Tuning a nanobody against a putative transcriptional regulator

The target is a putative transcriptional regulator from Alphaproteobacteria, and the sequence used here may be just one domain of it. The binding site is formed by alanine-rich stretches of helix and the loops beside them. All the structures and binding outcomes that follow are computed predictions, not measurements.

Target sequence: MRLIVRLRAHREAAGLTQAALADAVGVSRKTVNTIENGVFVPSTELALRLAAALGARVEDLFALPPD

Starting nanobody sequence: QVQLQESGGGLVQAGGSLTLSCAVSGLISRINSVGWFRQAPGKEREFVAAIKWSDGSTYYTDSVKGRFTISRDNAKNTVFLQMNSLKPEDTAVYYCAAAVKIPLPGTPLFRIRHYWGQGTQVTVSS

Residues are numbered sequentially along each chain, without an antibody numbering scheme. CDR1, CDR2 and CDR3 are the nanobody's binding loops. Each design adds one mutation to the working design, the best so far, and is compared with it. At first, that is the starting nanobody.

Leu109, in the binder's CDR3, rests against the target's Ala24. With L109I, is the binder predicted to hold the target more firmly? No, about as firmly as before. Ile109 only grazes Ala24. The binder's Phe110 and His114 gain contacts with the target's Ala20 and Gly55, while its Ser33 loses a hydrogen bond to Gly15 and its Arg111 leaves Ala53. The gains and losses may simply cancel, and the working design is unchanged.

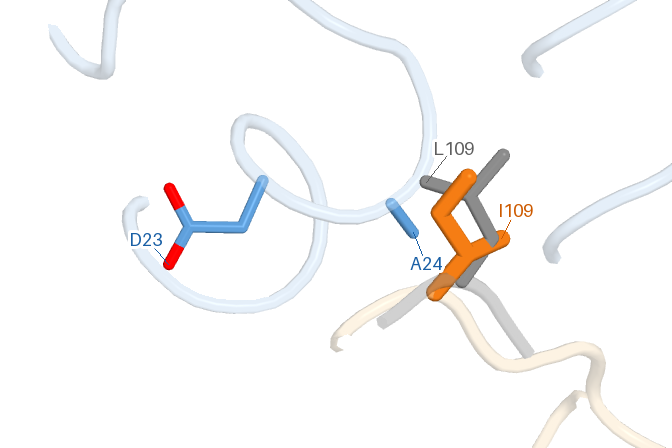
L109I beside the target's Asp23 and Ala24, with the old side chain gray, the new one orange and target residues blue. These views use one predicted model apiece and draw its polar contacts as dashes; the text counts only contacts that most of the models share.

Ala50 of CDR2 touches the target's Ala13. Does the A50V variant still hold on as well in the model? Yes, about as well, so Ala50 stays. Val50 reaches both Glu12 and Ala13, and the binder's Lys52 forms a salt bridge with Glu12. However, the binder's Ser33 loses its hydrogen bond to Ala14, and its Phe47 and Arg111 slip off Glu12 and Ala53. Valine seems to fit at the price of some rearrangement.

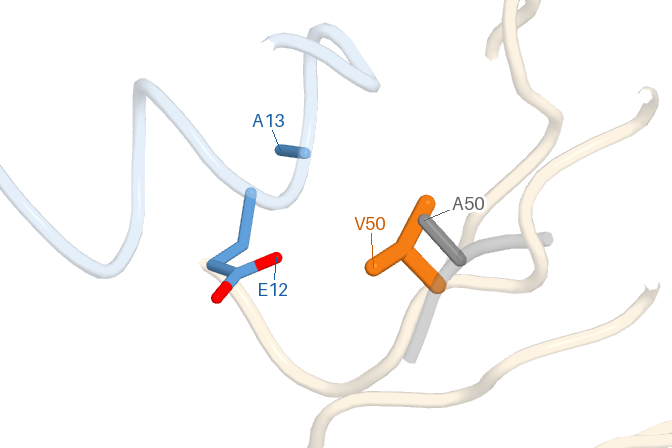
A50V with the target's Glu12 and Ala13.

L109H puts a polar ring in place of the binder's leucine that lies against the target's Ala24. Is it expected to engage the target more strongly? No, about as strongly, and leucine is retained. His109 trades the nonpolar contact for a hydrogen bond to the backbone of the target's Asp23. The position appears to accept quite different chemistries.

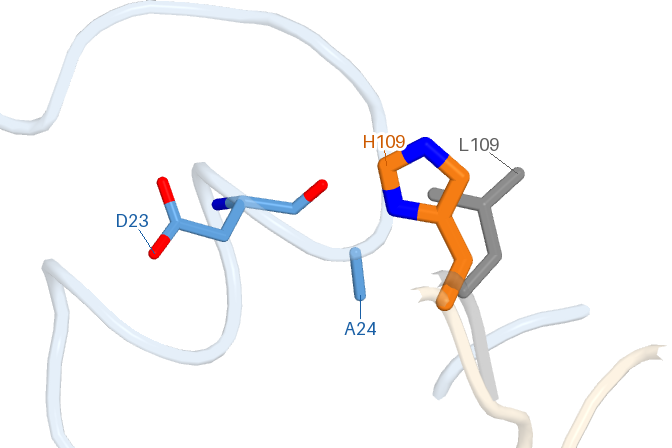
L109H with the target's Asp23 and Ala24.

Phe110 of CDR3 sits against the target's Leu16 and Ala24. Is F110Y predicted to strengthen or weaken binding? It is predicted to weaken it, and is set aside. Tyr110 keeps Leu16 but loses Ala24, and the binder also gives up its Ser33 bond to Gly15 and its Arg111 contact with Ala53. The added hydroxyl probably suits this nonpolar patch poorly and shifts the ring.

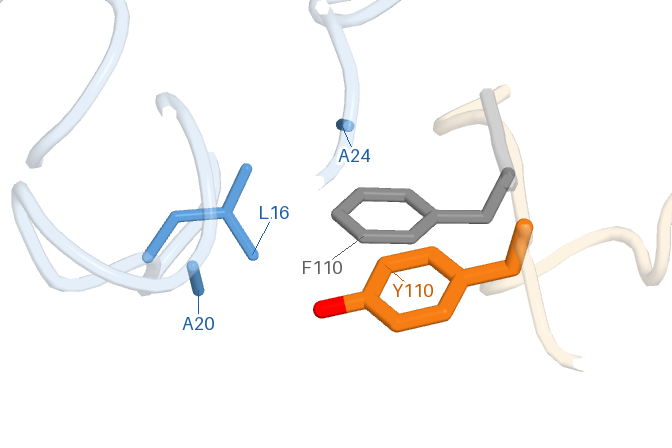
F110Y with the target's Leu16, Ala20 and Ala24.

Ile112 of CDR3 nestles against the target's Ala14 and Leu54, and its backbone hydrogen-bonds to that of Ala53. Would I112S give a firmer predicted hold? No, a far weaker one, and Ile112 stays. The model can no longer place the binder reliably. Serine could make the same backbone bond, so the likely cause is the loss of the hydrophobic side chain that seats this part of the loop.

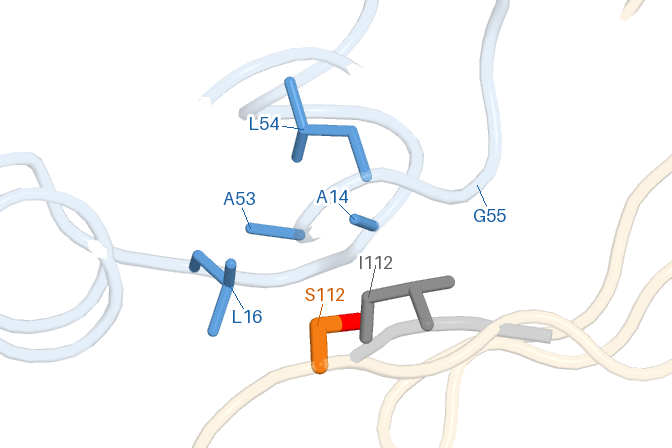
I112S with the target's Ala14, Leu16, Ala53, Leu54 and Gly55.

Ser33 of CDR1 hydrogen-bonds to the target's backbone at Ala13, Ala14 and Gly15. Is the S33G variant predicted to hold on as well? No, it holds on less well and is dropped. Gly33 merely brushes those residues, and a new contact between the binder's Lys52 and Gly15 does not compensate. The target's helix ends here, where backbone carbonyls typically lack partners, and serine's hydroxyl plausibly supplies one.

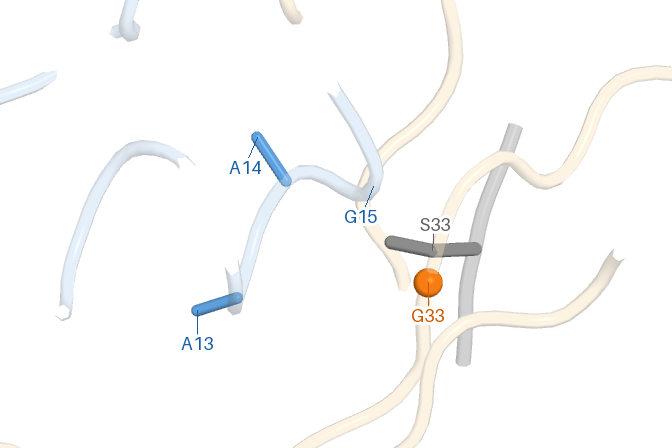
S33G with the target's Ala13, Ala14 and Gly15.

Next door, the binder's Asn32 hydrogen-bonds to the backbone of the target's Ala14 and Gly15. Will N32K strengthen the modelled engagement? No, it weakens it greatly, so Asn32 remains. No dependable arrangement of the complex emerges. Lysine can donate hydrogen bonds, but it is probably too long and flexible to deliver them where the compact amide does.

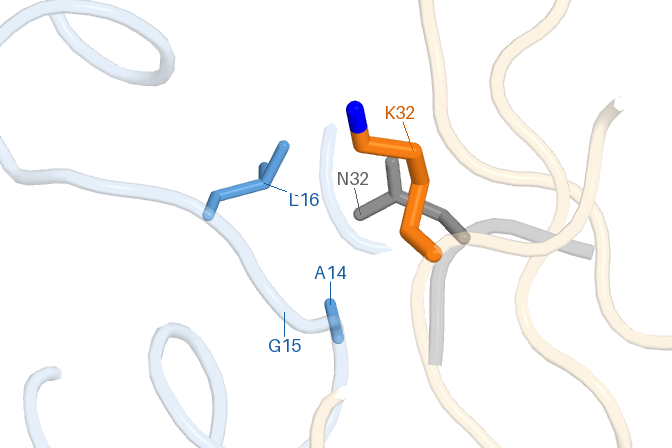
N32K with the target's Ala14, Gly15 and Leu16.

A50L places a larger side chain where the binder's Ala50 meets the target's Ala13. Does predicted binding strengthen or weaken? It weakens sharply, and the mutation is discarded. The binder's position on the target becomes uncertain. Since valine is tolerated, the likely problem is leucine's extra reach, which could hold the target's helix away from the binder.

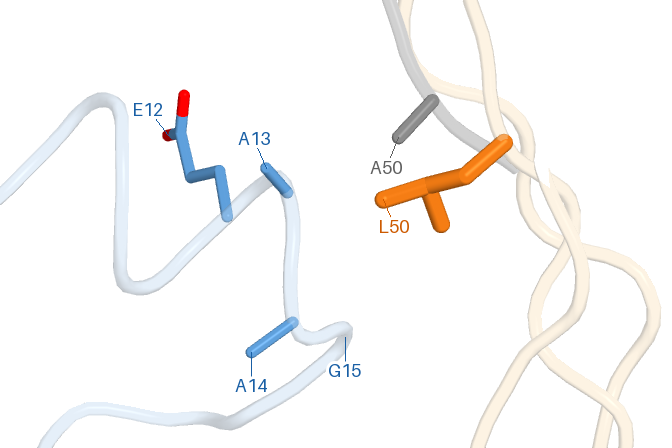
A50L with the target's Glu12, Ala13, Ala14 and Gly15.

Ala99 of CDR3 touches the target's Ala14. With A99F, would the modelled binder hold more firmly? Yes, more firmly, and A99F joins the working design. Phe99 covers Ala13 as well as Ala14, while the binder's Arg111 moves from Ala53 to Ala52. The target's small alanines seem to leave room here for a broad ring, which can bury nonpolar surface that a methyl group cannot reach.

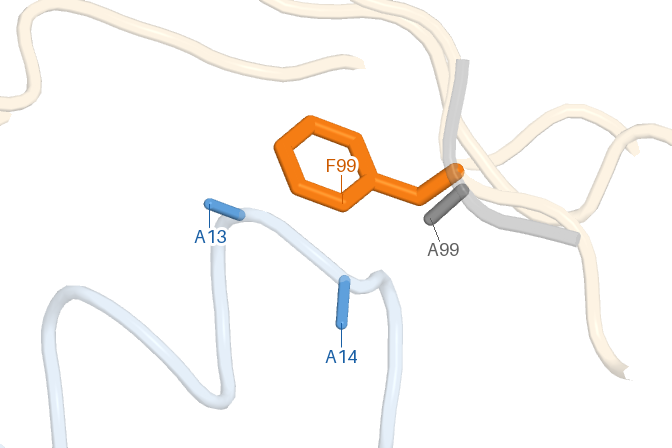
A99F with the target's Ala13 and Ala14.

N32S shortens the CDR1 residue that bonds to the backbone of the target's Ala14 and Gly15. Is this variant expected to hold on as well as the working design, which now has Phe99? No, less well, and it is not kept. Ser32 preserves the bond to Ala14 but loses the one to Gly15. A hydroxyl apparently does only part of the amide's job.

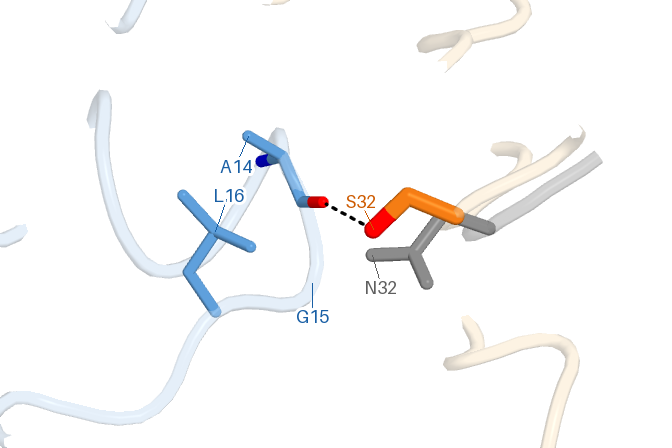
N32S with the target's Ala14, Gly15 and Leu16.

Tyr59 of CDR2 lies against the target's Glu12. Will Y59K let the binder engage more strongly in the prediction? No, about as strongly, so tyrosine stays. Lys59 keeps the contact and adds a salt bridge with Glu12. Charged groups give up favorable interactions with water when they pair, which may be why the bridge brings no clear advantage over the ring.

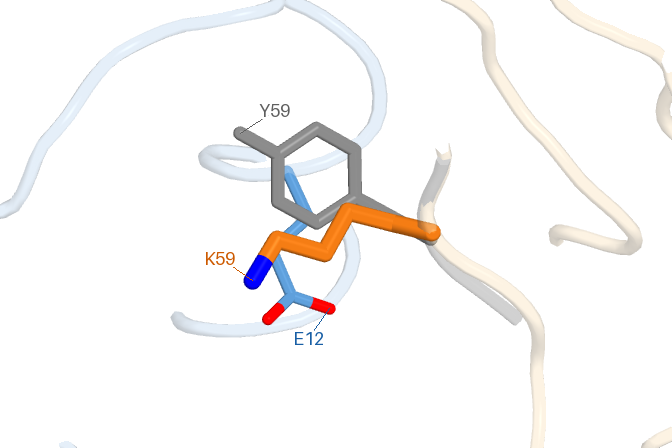
Y59K with the target's Glu12.

N32D keeps the shape of the binder's Asn32, partner to the backbone of the target's Ala14 and Gly15, but makes it acidic. Is that predicted to strengthen or weaken binding? It is predicted to weaken it greatly, and is rejected. The model finds no convincing way to dock this variant. Aspartate's charged side chain cannot donate hydrogen bonds and would likely repel backbone carbonyls. Together with the lysine and serine results, this suggests that the position needs a donor of the right length.

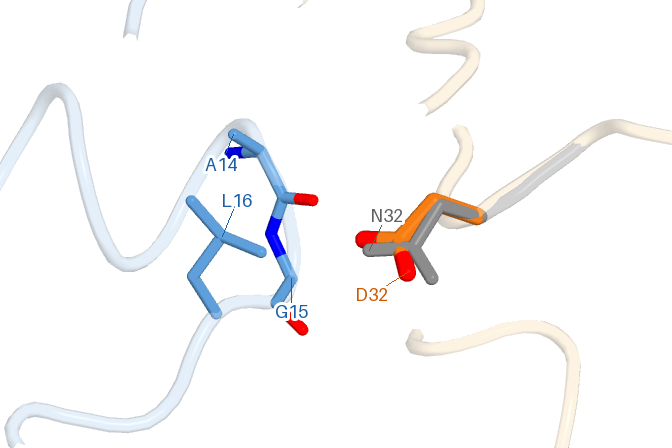
N32D overlaid on the working design's pose, with the target's Ala14, Gly15 and Leu16.

S33G again removes the binder's hydroxyl beside the backbone of the target's Ala13, Ala14 and Gly15, this time with Phe99 present. Would the predicted hold be firmer? No, far less firm, and Ser33 is retained. This time no trustworthy binding geometry is found. Phe99 evidently cannot stand in for the serine's hydrogen bonds, though the contacts do not explain why the penalty is larger than before.

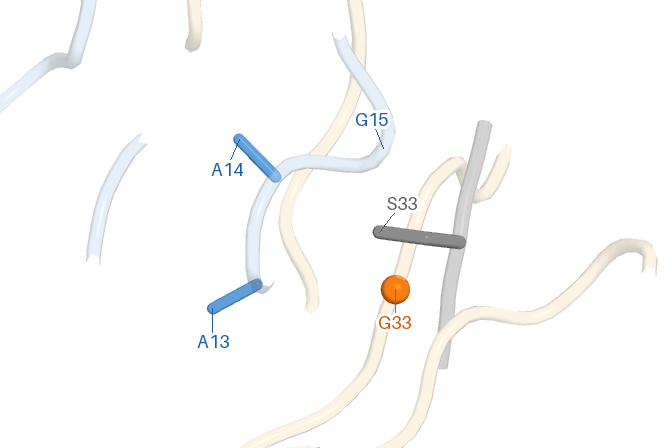
S33G in the Phe99 background, with the target's Ala13, Ala14 and Gly15.

Thr107 of CDR3 has no lasting contact with the target. Does the T107R variant hold on as well in the model? Yes, and far better, so T107R joins A99F in the working design. Arg107 hydrogen-bonds to the backbone of the target's Asp23 and lies against Gly26. The binder's Pro108 now meets Ala52 and Ala53, and its Leu109 reaches Asp23, although its Arg111 loses its close contact with Ala52. The long arginine seems to tether the loop near another helix end, helping its neighbors settle. Despite the opposite charges, the modelled link to Asp23 is not a salt bridge.

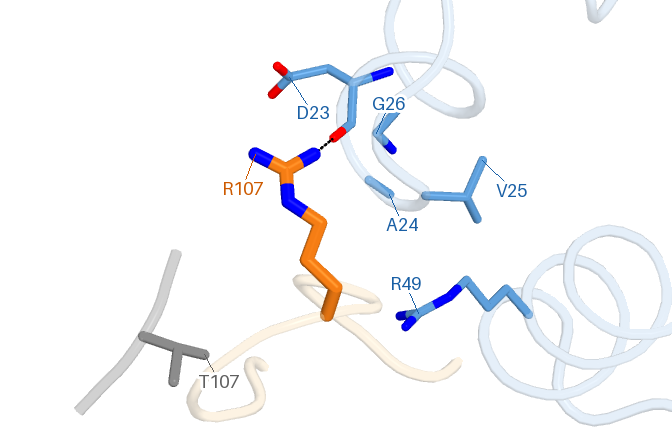
T107R with the target's Asp23, Ala24, Val25, Gly26 and Arg49, the earlier binder overlaid on the variant's pose.

F110I replaces the binder's ring against the target's Leu16 and Ala24 with a smaller, branched side chain. Is stronger engagement expected? No, weaker, and Phe110 stays. Ile110 touches the same residues, and the binder's Tyr59 and Arg107 gain contacts with Gly15 and Val25. But its Asn32 loses the bond to Gly15, its Leu109 leaves Asp23 and its Ile112 leaves Leu16. Isoleucine may fill the space differently enough to unsettle the surrounding interface.

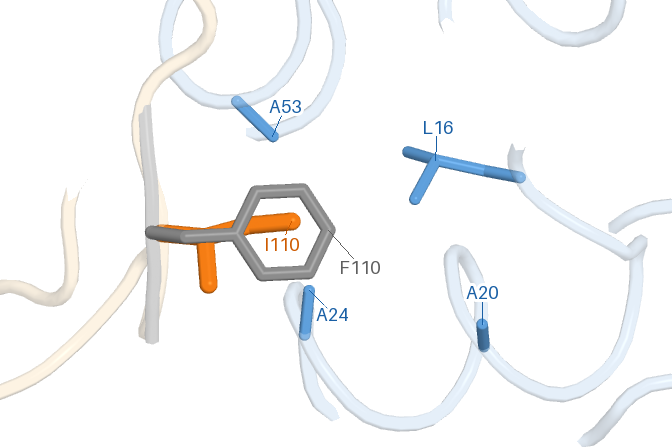
F110I with the target's Leu16, Ala20, Ala24 and Ala53.

Arg111 of CDR3 now only skims the target's Ala52, Ala53 and Gly55. Is R111K predicted to strengthen or weaken binding? Neither, as predicted binding stays about the same, and arginine is kept. Lys111 remains in glancing contact with Ala52 and Ala53. Swapping one long, positive side chain for another probably matters little at such a loosely engaged position.

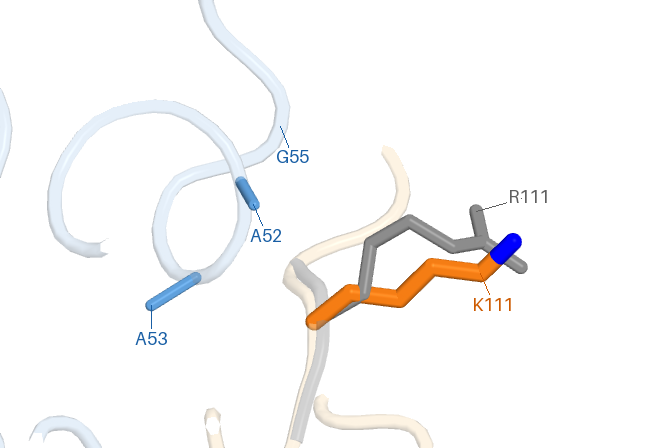
R111K with the target's Ala52, Ala53 and Gly55.

F110W enlarges the binder's ring that covers the target's Leu16 and Ala24. Would it give a firmer computed hold? No, a less firm one, and it is not adopted. Trp110 keeps both contacts and extends to Leu21 and Ala53, while the binder's Arg107 and Arg111 gain Val25 and Ala53. Elsewhere, a salt bridge between the binder's framework Glu44 and the target's Arg6 disappears. The bulkier ring may shift the whole binder, though the contacts do not settle this. With tyrosine and isoleucine also faring worse, phenylalanine looks like the closest fit.

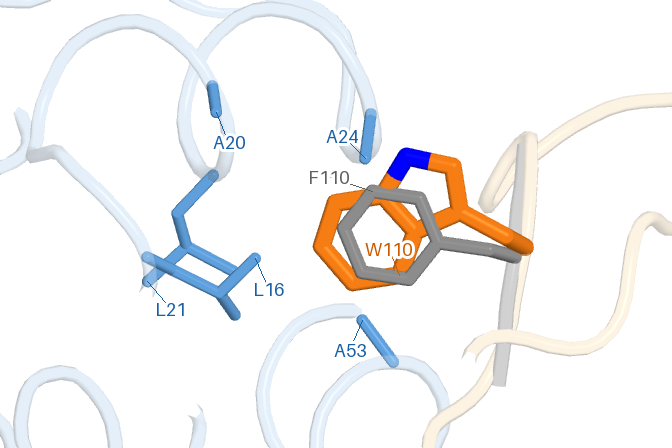
F110W with the target's Leu16, Ala20, Leu21, Ala24 and Ala53.

The binder's Phe99 spans the target's Ala13 and Ala14. Is the F99L variant predicted to hold on as well? No, far less well, so Phe99 stays. The model cannot settle on a placement for the binder. Leucine's branched shape may be a poor substitute for a flat ring, but lost bulk alone is an unlikely explanation, since the starting nanobody docks with alanine here.

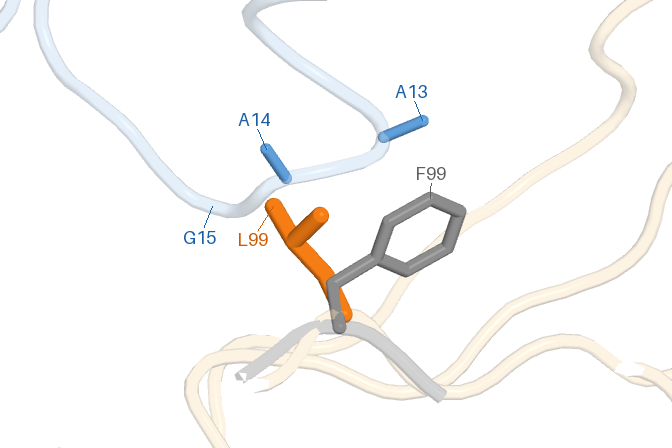
F99L overlaid on the working design's pose, with the target's Ala13, Ala14 and Gly15.

The best design overall carries A99F and T107R. It is predicted to bind far better than the starting nanobody, and its interface is modelled with confidence.

Final nanobody sequence: QVQLQESGGGLVQAGGSLTLSCAVSGLISRINSVGWFRQAPGKEREFVAAIKWSDGSTYYTDSVKGRFTISRDNAKNTVFLQMNSLKPEDTAVYYCAAFVKIPLPGRPLFRIRHYWGQGTQVTVSS

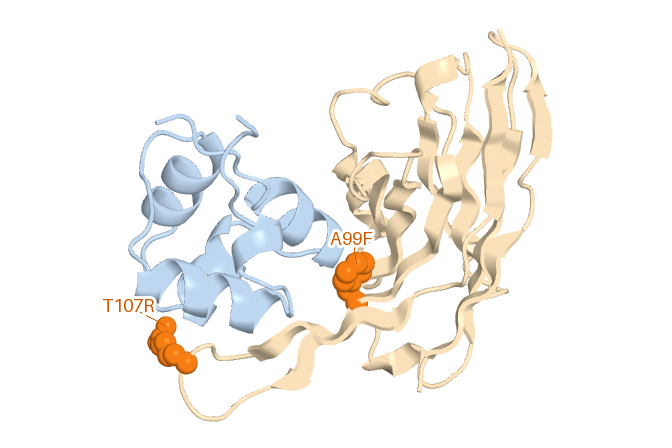
The final complex, with the target pale blue, the binder pale orange and the side chains that differ from the start shown as orange spheres.

For this target, the predictions favor a binder that offers hydrogen bonds to exposed backbone near the helix ends. The binder's Asn32 and Ser33 do this around the target's Ala13 to Gly15, and its Arg107 does so at Asp23. They also favor closely fitted nonpolar side chains on the binder: Phe99 over Ala13 and Ala14, Phe110 against Leu16 and Ala24, and Ile112 among Ala14, Leu16 and Leu54. The binder's Phe37, Glu44, Phe47, Pro108 and His114 also contact the target, but their importance is untested.

Binder position 50 should stay small, as alanine or valine, while positions 59, 109 and 111 tolerate the substitutions tried without a clear gain. The predictions argue against a charged or shortened side chain at 32, glycine at 33, leucine at 50 or 99, tyrosine, isoleucine or tryptophan at 110, and serine at 112. An extra contact or salt bridge is not enough on its own, and the favored mutations extend the interface while leaving its backbone hydrogen bonds intact.